Designing a Minibinder Against an ABC Transporter Related Protein

The target was an ABC transporter related protein from Desulfurococcaceae, possibly a single domain of it, and the binder was a 63-residue miniprotein. Every structure and outcome here was a computational prediction, and nothing was measured in an assay.

Target sequence: MEIKLVDLTVKRNNTLVLSNLNVDFRGPGLVQIIGPNGAGKTTLLLAILGFVKPVKGRVLIDNVDVTSRPETLKGRIGYMPQTSELELNAPFTVWELVDCCFRLHRPWPRLFKRDSKAVRNALLRAGLTEELWHKRVSELSGGERQRVFLARTLVADPPILLLDEPLANIDPQGRALLAETLGRLSEEKLIVVTSHDPLIMVKWTKMILILNKTLYAYGPPGEVLVPEVLSKFYGLGWEWVEKGVHIYDTHR

Starting binder sequence: MSEDKKFSREEAEELIKRFPEEDRITLSVDQSNQDPEGPDLQSYLRKMGQGLEAMEKKEKEKQ

The site spanned target helices and loops, with nonpolar residues such as Phe51, Leu86, Phe92 and Leu104 lying among charged ones such as Glu87, Glu96 and Arg103. The binder met it with its second and third helices and nearby loops. At each step, a script made replacements in the working design, the best one so far, and the variant was compared with it.

Step 1. It seems that proline 20 to leucine, placed in the starting binder, was highly unfavorable to predicted binding. This loop proline had rested against the target's Leu86, and the variant had no reliable pose. Leucine is also nonpolar, so the loop may have needed proline's rigidity.

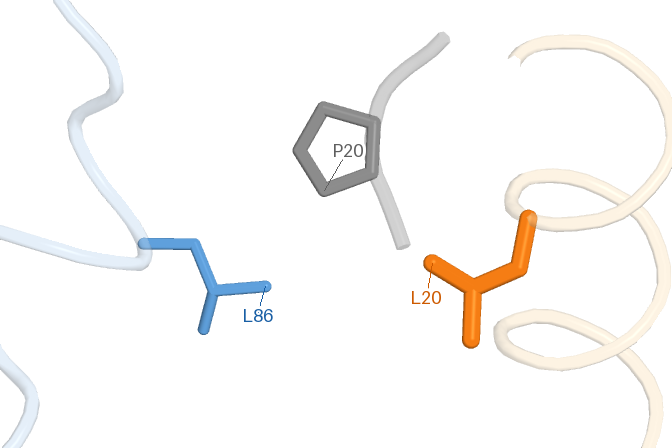
Proline 20 to leucine beside target Leu86, overlaid on the earlier pose, with the old side chain gray, the new one orange and the target blue. Dashes in these pictures mark polar contacts in a single prediction; only those that persist from model to model count as bonds in the text.

Step 2. For the variant with phenylalanine 19 to valine, isoleucine 25 to tyrosine and leucine 52 to methionine, predicted binding deteriorated. The binder's Phe19 and Leu52 had lain against the target's Leu86, and its Ile25 against Leu46 and Phe51. With these nonpolar contacts reshaped together, the pose became uncertain, and no single replacement could be blamed.

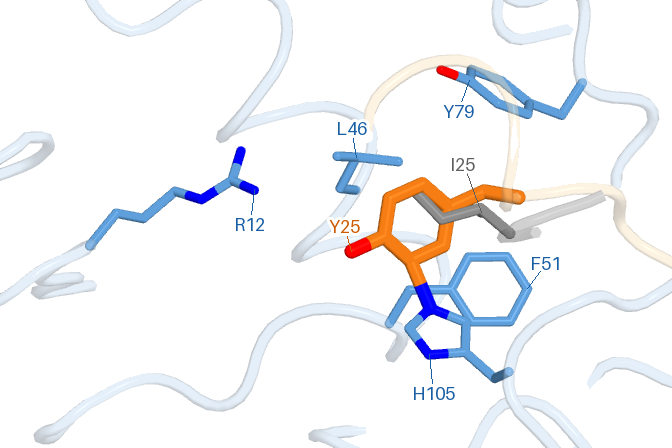
Isoleucine 25 to tyrosine, with target Leu46, Phe51 and Tyr79.

Step 3. Leucine 52 to histidine greatly weakened predicted binding. From the third helix, the leucine had helped cover the target's Leu86. No dependable pose emerged, but a polar ring was plausibly a poor partner for that greasy side chain.

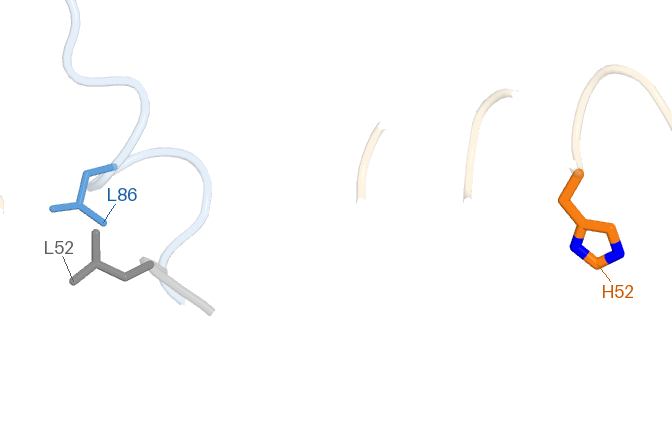
Leucine 52 to histidine beside target Leu86, overlaid on the earlier pose.

Step 4. Aspartate 23 to serine with lysine 58 to glutamine seemed highly favorable to predicted binding, and the variant became the working design. The binder's Asp23, in the second helix, had hydrogen bonded to the target's Ser84 but sat near the like-charged Glu87. Serine bonded to both, while the binder's Gln58 preserved the lysine's hydrogen bond to target Asn89. Relief of repulsion was a likely explanation, although neither replacement was tried alone.

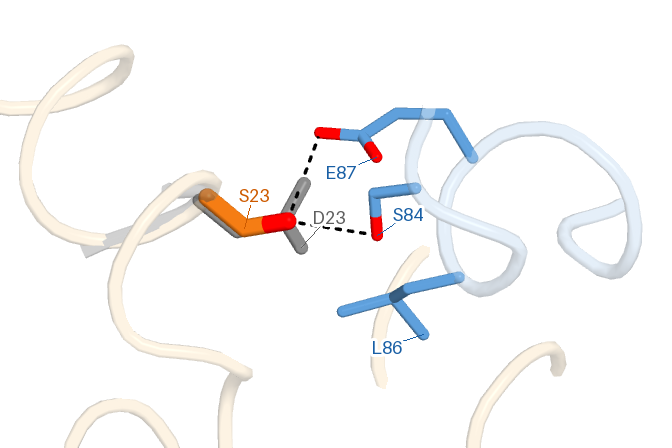
Aspartate 23 to serine, with target Ser84, Leu86 and Glu87.

Step 5. With proline 20 to tyrosine and threonine 26 to serine, modelled binding deteriorated sharply, and no convincing pose remained. The binder's Thr26 had only grazed the target's Tyr79, Pro81 and Arg152. Given the first step, losing the proline beside target Leu86 was the likelier cause.

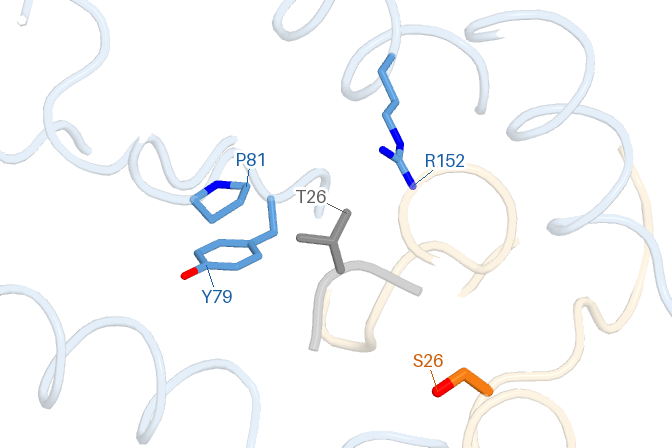
Threonine 26 to serine near target Tyr79, Pro81 and Arg152, overlaid on the earlier pose.

Step 6. Aspartate 35 to serine weakened predicted binding. This loop aspartate had leaned on the target's Trp108, whereas the shorter serine found no lasting contact. The binder's Pro39 also left Trp108, and its Asp40 lost a salt bridge to target Arg110, suggesting that this whole edge had loosened.

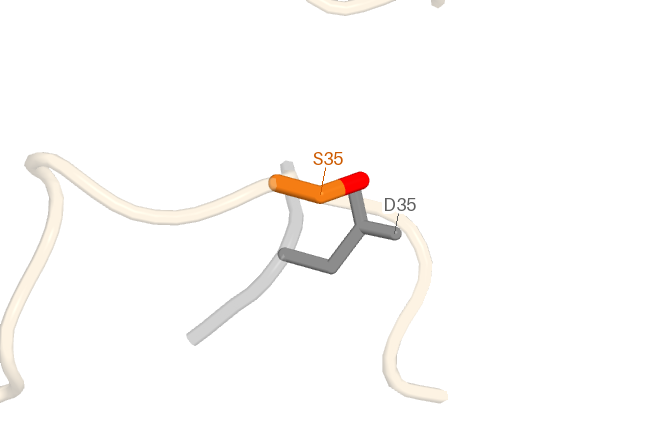
Aspartate 35 to serine, with the old binder overlaid on the new pose and no target residue close enough to draw.

Step 7. Together, threonine 26 to tyrosine, leucine 41 to phenylalanine and methionine 55 to tyrosine appeared unfavorable to computed binding. The binder's Tyr26 reached the target's Cys101 and Arg152, but its Asp30 lost contact with both. Binder Phe41 stayed on target Leu104, while binder Tyr55 kept target Glu85 and gave up Leu86 and Asn89. The larger rings may have displaced as much as they added.

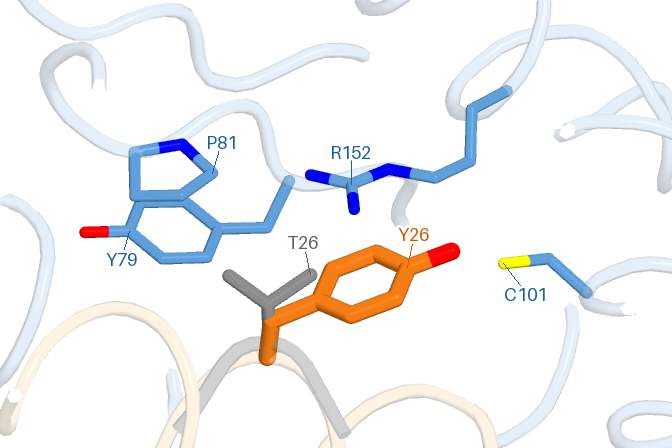
Threonine 26 to tyrosine, with target Tyr79, Pro81, Cys101 and Arg152.

Step 8. For the glutamate 22 to isoleucine variant, predicted binding fell steeply. The glutamate, in the second helix, had lain against the target's Pro81, but isoleucine met Phe102 in a shifted pose. The binder's Pro20 left target Leu86, and its Ser23 lost the bond to target Ser84. A branched, nonpolar side chain here apparently favored a different, poorer seating.

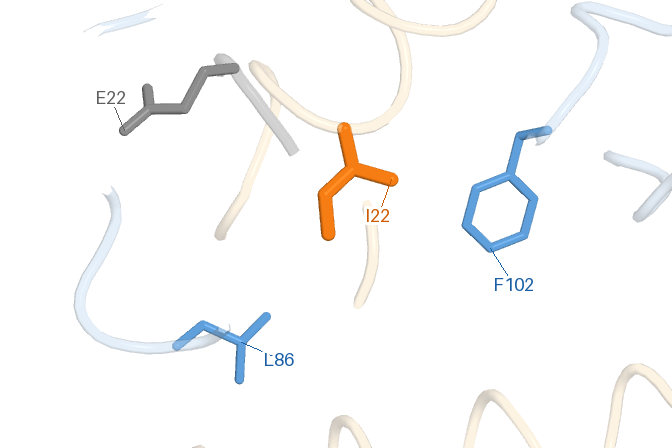
Glutamate 22 to isoleucine with target Leu86 and Phe102, the old binder overlaid on the new pose.

Step 9. Glutamate 22 to glycine, isoleucine 25 to phenylalanine and leucine 27 to isoleucine greatly weakened modelled binding, leaving no trustworthy pose. Glycine removed the side chain that met the target's Pro81 and may have destabilized the helix. Phenylalanine may have crowded target Leu46, Phe51 and Tyr79, whereas the binder's Leu27 had hardly reached target Leu104. Their effects could not be separated.

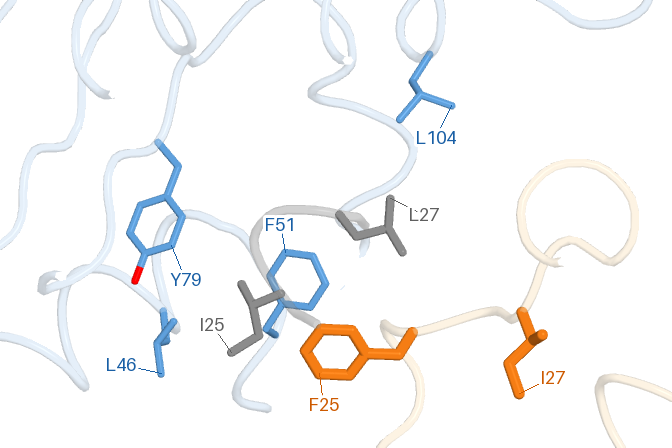
Isoleucine 25 to phenylalanine and leucine 27 to isoleucine, overlaid on the earlier pose, with target Leu46, Phe51, Tyr79 and Leu104.

Step 10. It seems that glutamate 22 to phenylalanine with glutamine 31 to histidine was very unfavorable to predicted binding. The old side chains had touched the target's Pro81 and Leu104, respectively, and the variant could not be placed with confidence. As with isoleucine, a nonpolar residue at binder position 22 was suspect, though the histidine may have contributed.

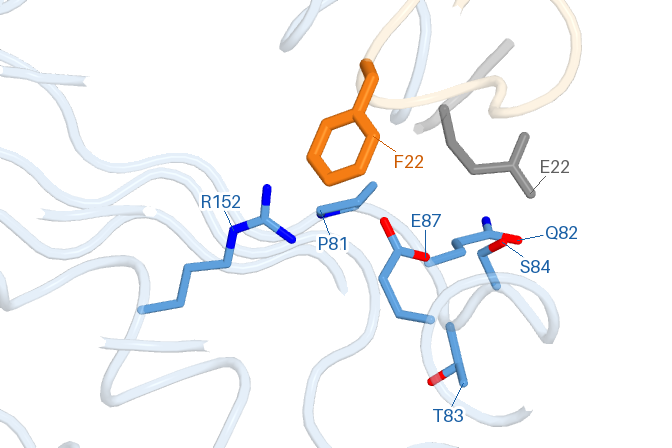
Glutamate 22 to phenylalanine, overlaid on the earlier pose, with target Pro81, Thr83, Ser84 and Glu87.

Step 11. For the aspartate 30 to asparagine variant, predicted binding improved, and it became the working design. This second-helix residue stayed against the target's Cys101 but gave up a salt bridge to Arg152 and a backbone bond to His105. The binder's Ser32 gained a hydrogen bond to the backbone of target Leu104, while its Ser23 lost one to target Ser84. The contacts did not clearly explain the gain; perhaps a neutral amide cost less to bury.

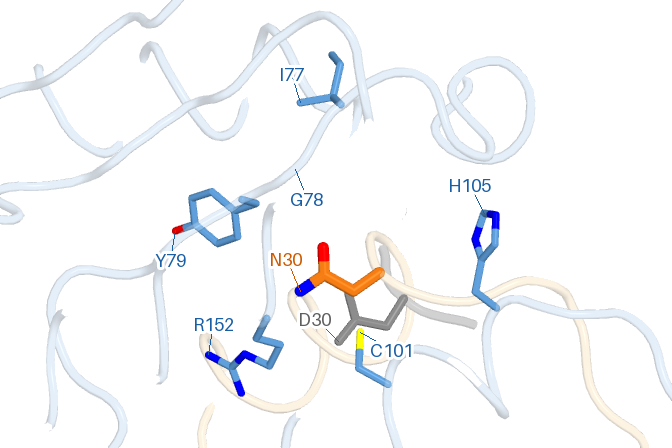
Aspartate 30 to asparagine, with target Tyr79, Cys101, His105 and Arg152.

Step 12. Threonine 26 to valine, serine 32 to glycine and serine 43 to phenylalanine strengthened predicted binding, and all were carried forward. Valine settled against the target's Pro81 and Arg152, which threonine had only brushed. Glycine, in the loop, lost serine's side-chain bonds but kept the backbone bond to target Leu104. In the third helix, where serine had scarcely reached target Arg103, phenylalanine lay against Glu96 and Cys100. Fuller packing probably helped, but the credit belonged to the set.

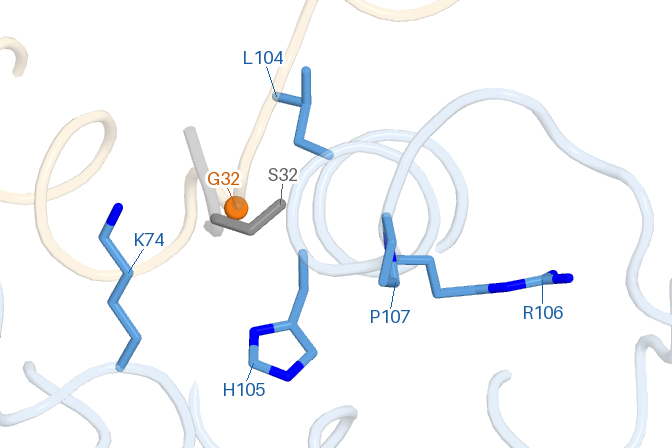
Serine 32 to glycine, with target Leu104, His105 and Arg106.

Step 13. Glutamate 22 to alanine with valine 29 to leucine appeared strongly unfavorable to modelled binding, and the pose was unresolved. By now the binder's Glu22 both touched the target's Pro81 and hydrogen bonded to Thr83, a bond that alanine's side chain cannot make. Leucine may also have been too large where valine had met target Phe51.

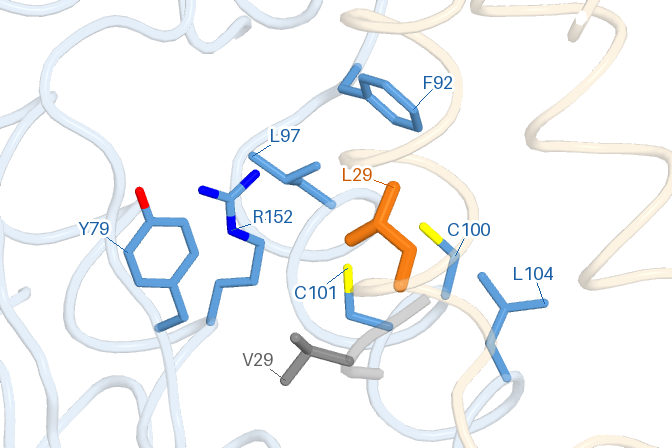
Valine 29 to leucine, overlaid on the earlier pose, with target Tyr79, Cys101 and Leu104.

Step 14. With asparagine 30 to histidine and glutamine 31 to methionine, predicted binding persisted essentially unchanged, so neither was kept. Histidine traded a backbone bond to the target's His105 for one to Tyr79 and packed against Tyr79, Cys101 and Thr153. Methionine nestled against target Cys101 and Leu104. These gains may have been offset as the binder's Glu22 lost target Thr83 and its Pro39 lost target Trp108.

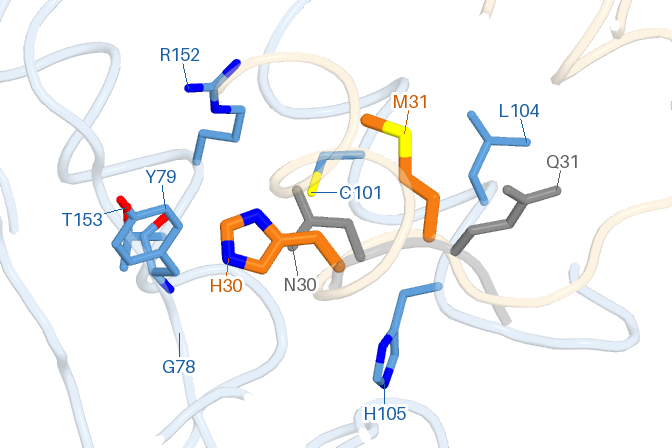
Asparagine 30 to histidine and glutamine 31 to methionine, with target Tyr79, Cys101, Leu104 and Thr153.

Step 15. Phenylalanine 19 to lysine with glutamate 22 to arginine severely weakened computed binding. Lysine barely reached the target's Leu86, and arginine only skimmed Pro81, without the bond to Thr83. The binder's Pro20, Ser23 and Val26 lost contacts too. Positive charge seemed a poor substitute for the aromatic ring, the acid, or both.

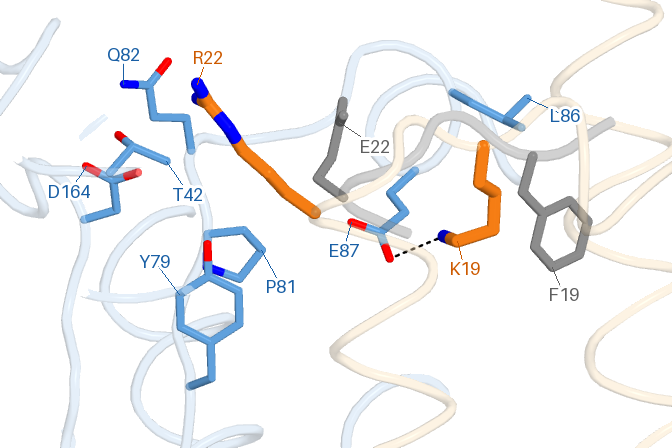
Phenylalanine 19 to lysine and glutamate 22 to arginine, with target Tyr79, Pro81, Gln82 and Leu86.

Step 16. It seems that glutamate 22 to aspartate, valine 26 to isoleucine and lysine 47 to isoleucine were jointly unfavorable to predicted binding. The first two preserved their contacts. The binder's Ile47, in the third helix, packed on the target's Ala90, Pro91 and Phe92, but lacked lysine's salt bridge to Glu96 and hydrogen bond to the Pro91 backbone. That loss was a plausible cause, although binder Asp40 and Leu52 also lost contacts.

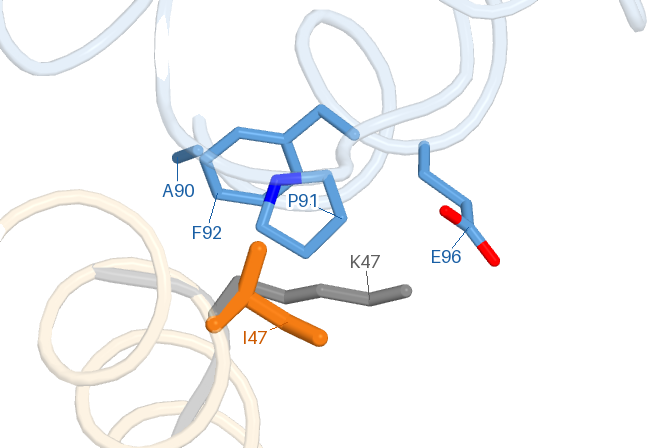
Lysine 47 to isoleucine, with target Ala90, Pro91, Phe92 and Glu96.

Step 17. For the glutamate 3 to aspartate variant, modelled binding stayed about the same, and the working design stood. Neither acid, near the binder's amino terminus, made steady contact with the target.

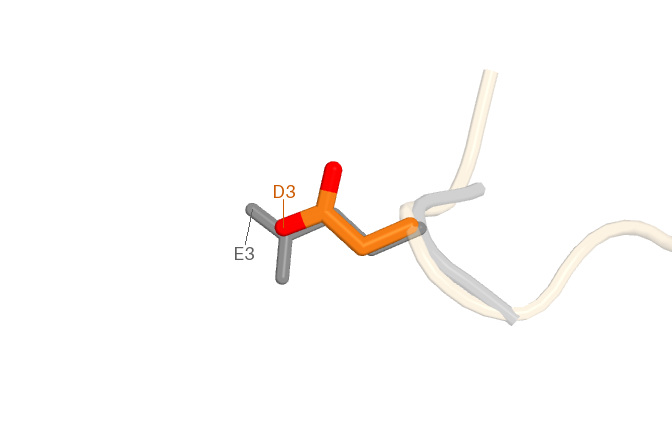
Glutamate 3 to aspartate, with no target residue close enough to draw.

Step 18. Glutamine 50 to methionine left predicted binding about unchanged and was not kept. Both side chains lay against the target's Pro91 from the third helix, suggesting that similar length mattered more there than polarity.

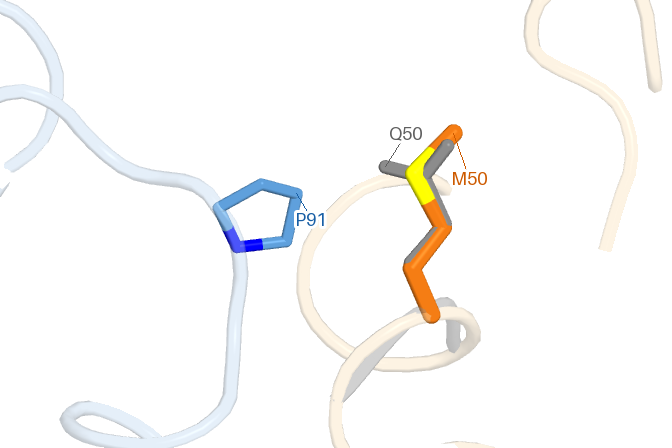
Glutamine 50 to methionine beside target Pro91.

The best design was therefore the one from step 12, carrying Ser23, Val26, Asn30, Gly32, Phe43 and Gln58. It was predicted to bind far better than the starting binder, with a confidently modelled interface.

Final binder sequence: MSEDKKFSREEAEELIKRFPEESRIVLSVNQGNQDPEGPDLQFYLRKMGQGLEAMEKQEKEKQ

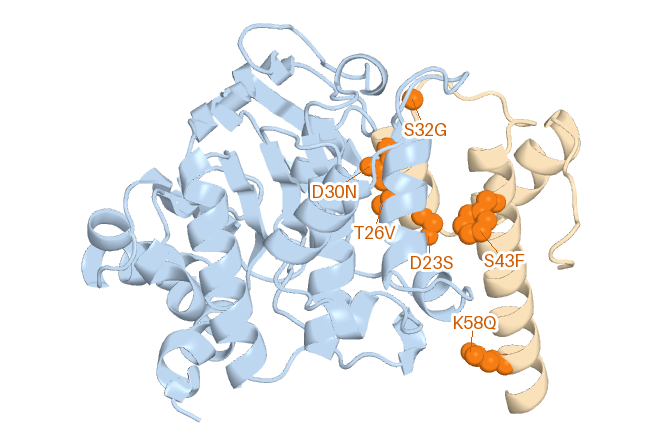
The final complex, with the target pale blue, the binder pale orange and side chains that differ from the start as orange spheres.

So what did this target want? The predictions favored nonpolar cover for its Leu86, supplied by the binder's Phe19, Pro20, Met48, Leu52 and Met55, and compact aliphatic residues at binder positions 25 and 29 against its Phe51. They favored keeping the binder's Glu22 beside target Pro81 and Thr83, a small neutral hydrogen bond donor at position 23 facing target Glu87, and asparagine over aspartate at position 30. The binder's Val26, Gly32 and Phe43 were favored as a group, and Gln58 only in company with Ser23. Along the third helix, the best model paired binder Tyr44 with target Phe92, Cys100 and Leu104, binder Lys47 with target Glu96, and binder Asp40 with target Arg110.

The predictions argued against replacing the binder's Pro20, making position 22 nonpolar, putting histidine at 52 or trading Asp35 for serine. Less certainly, since these replacements came in combinations, they discouraged aromatic rings at binder positions 25, 26 and 55, positive charge at 19 or 22, and loss of the lysine at 47.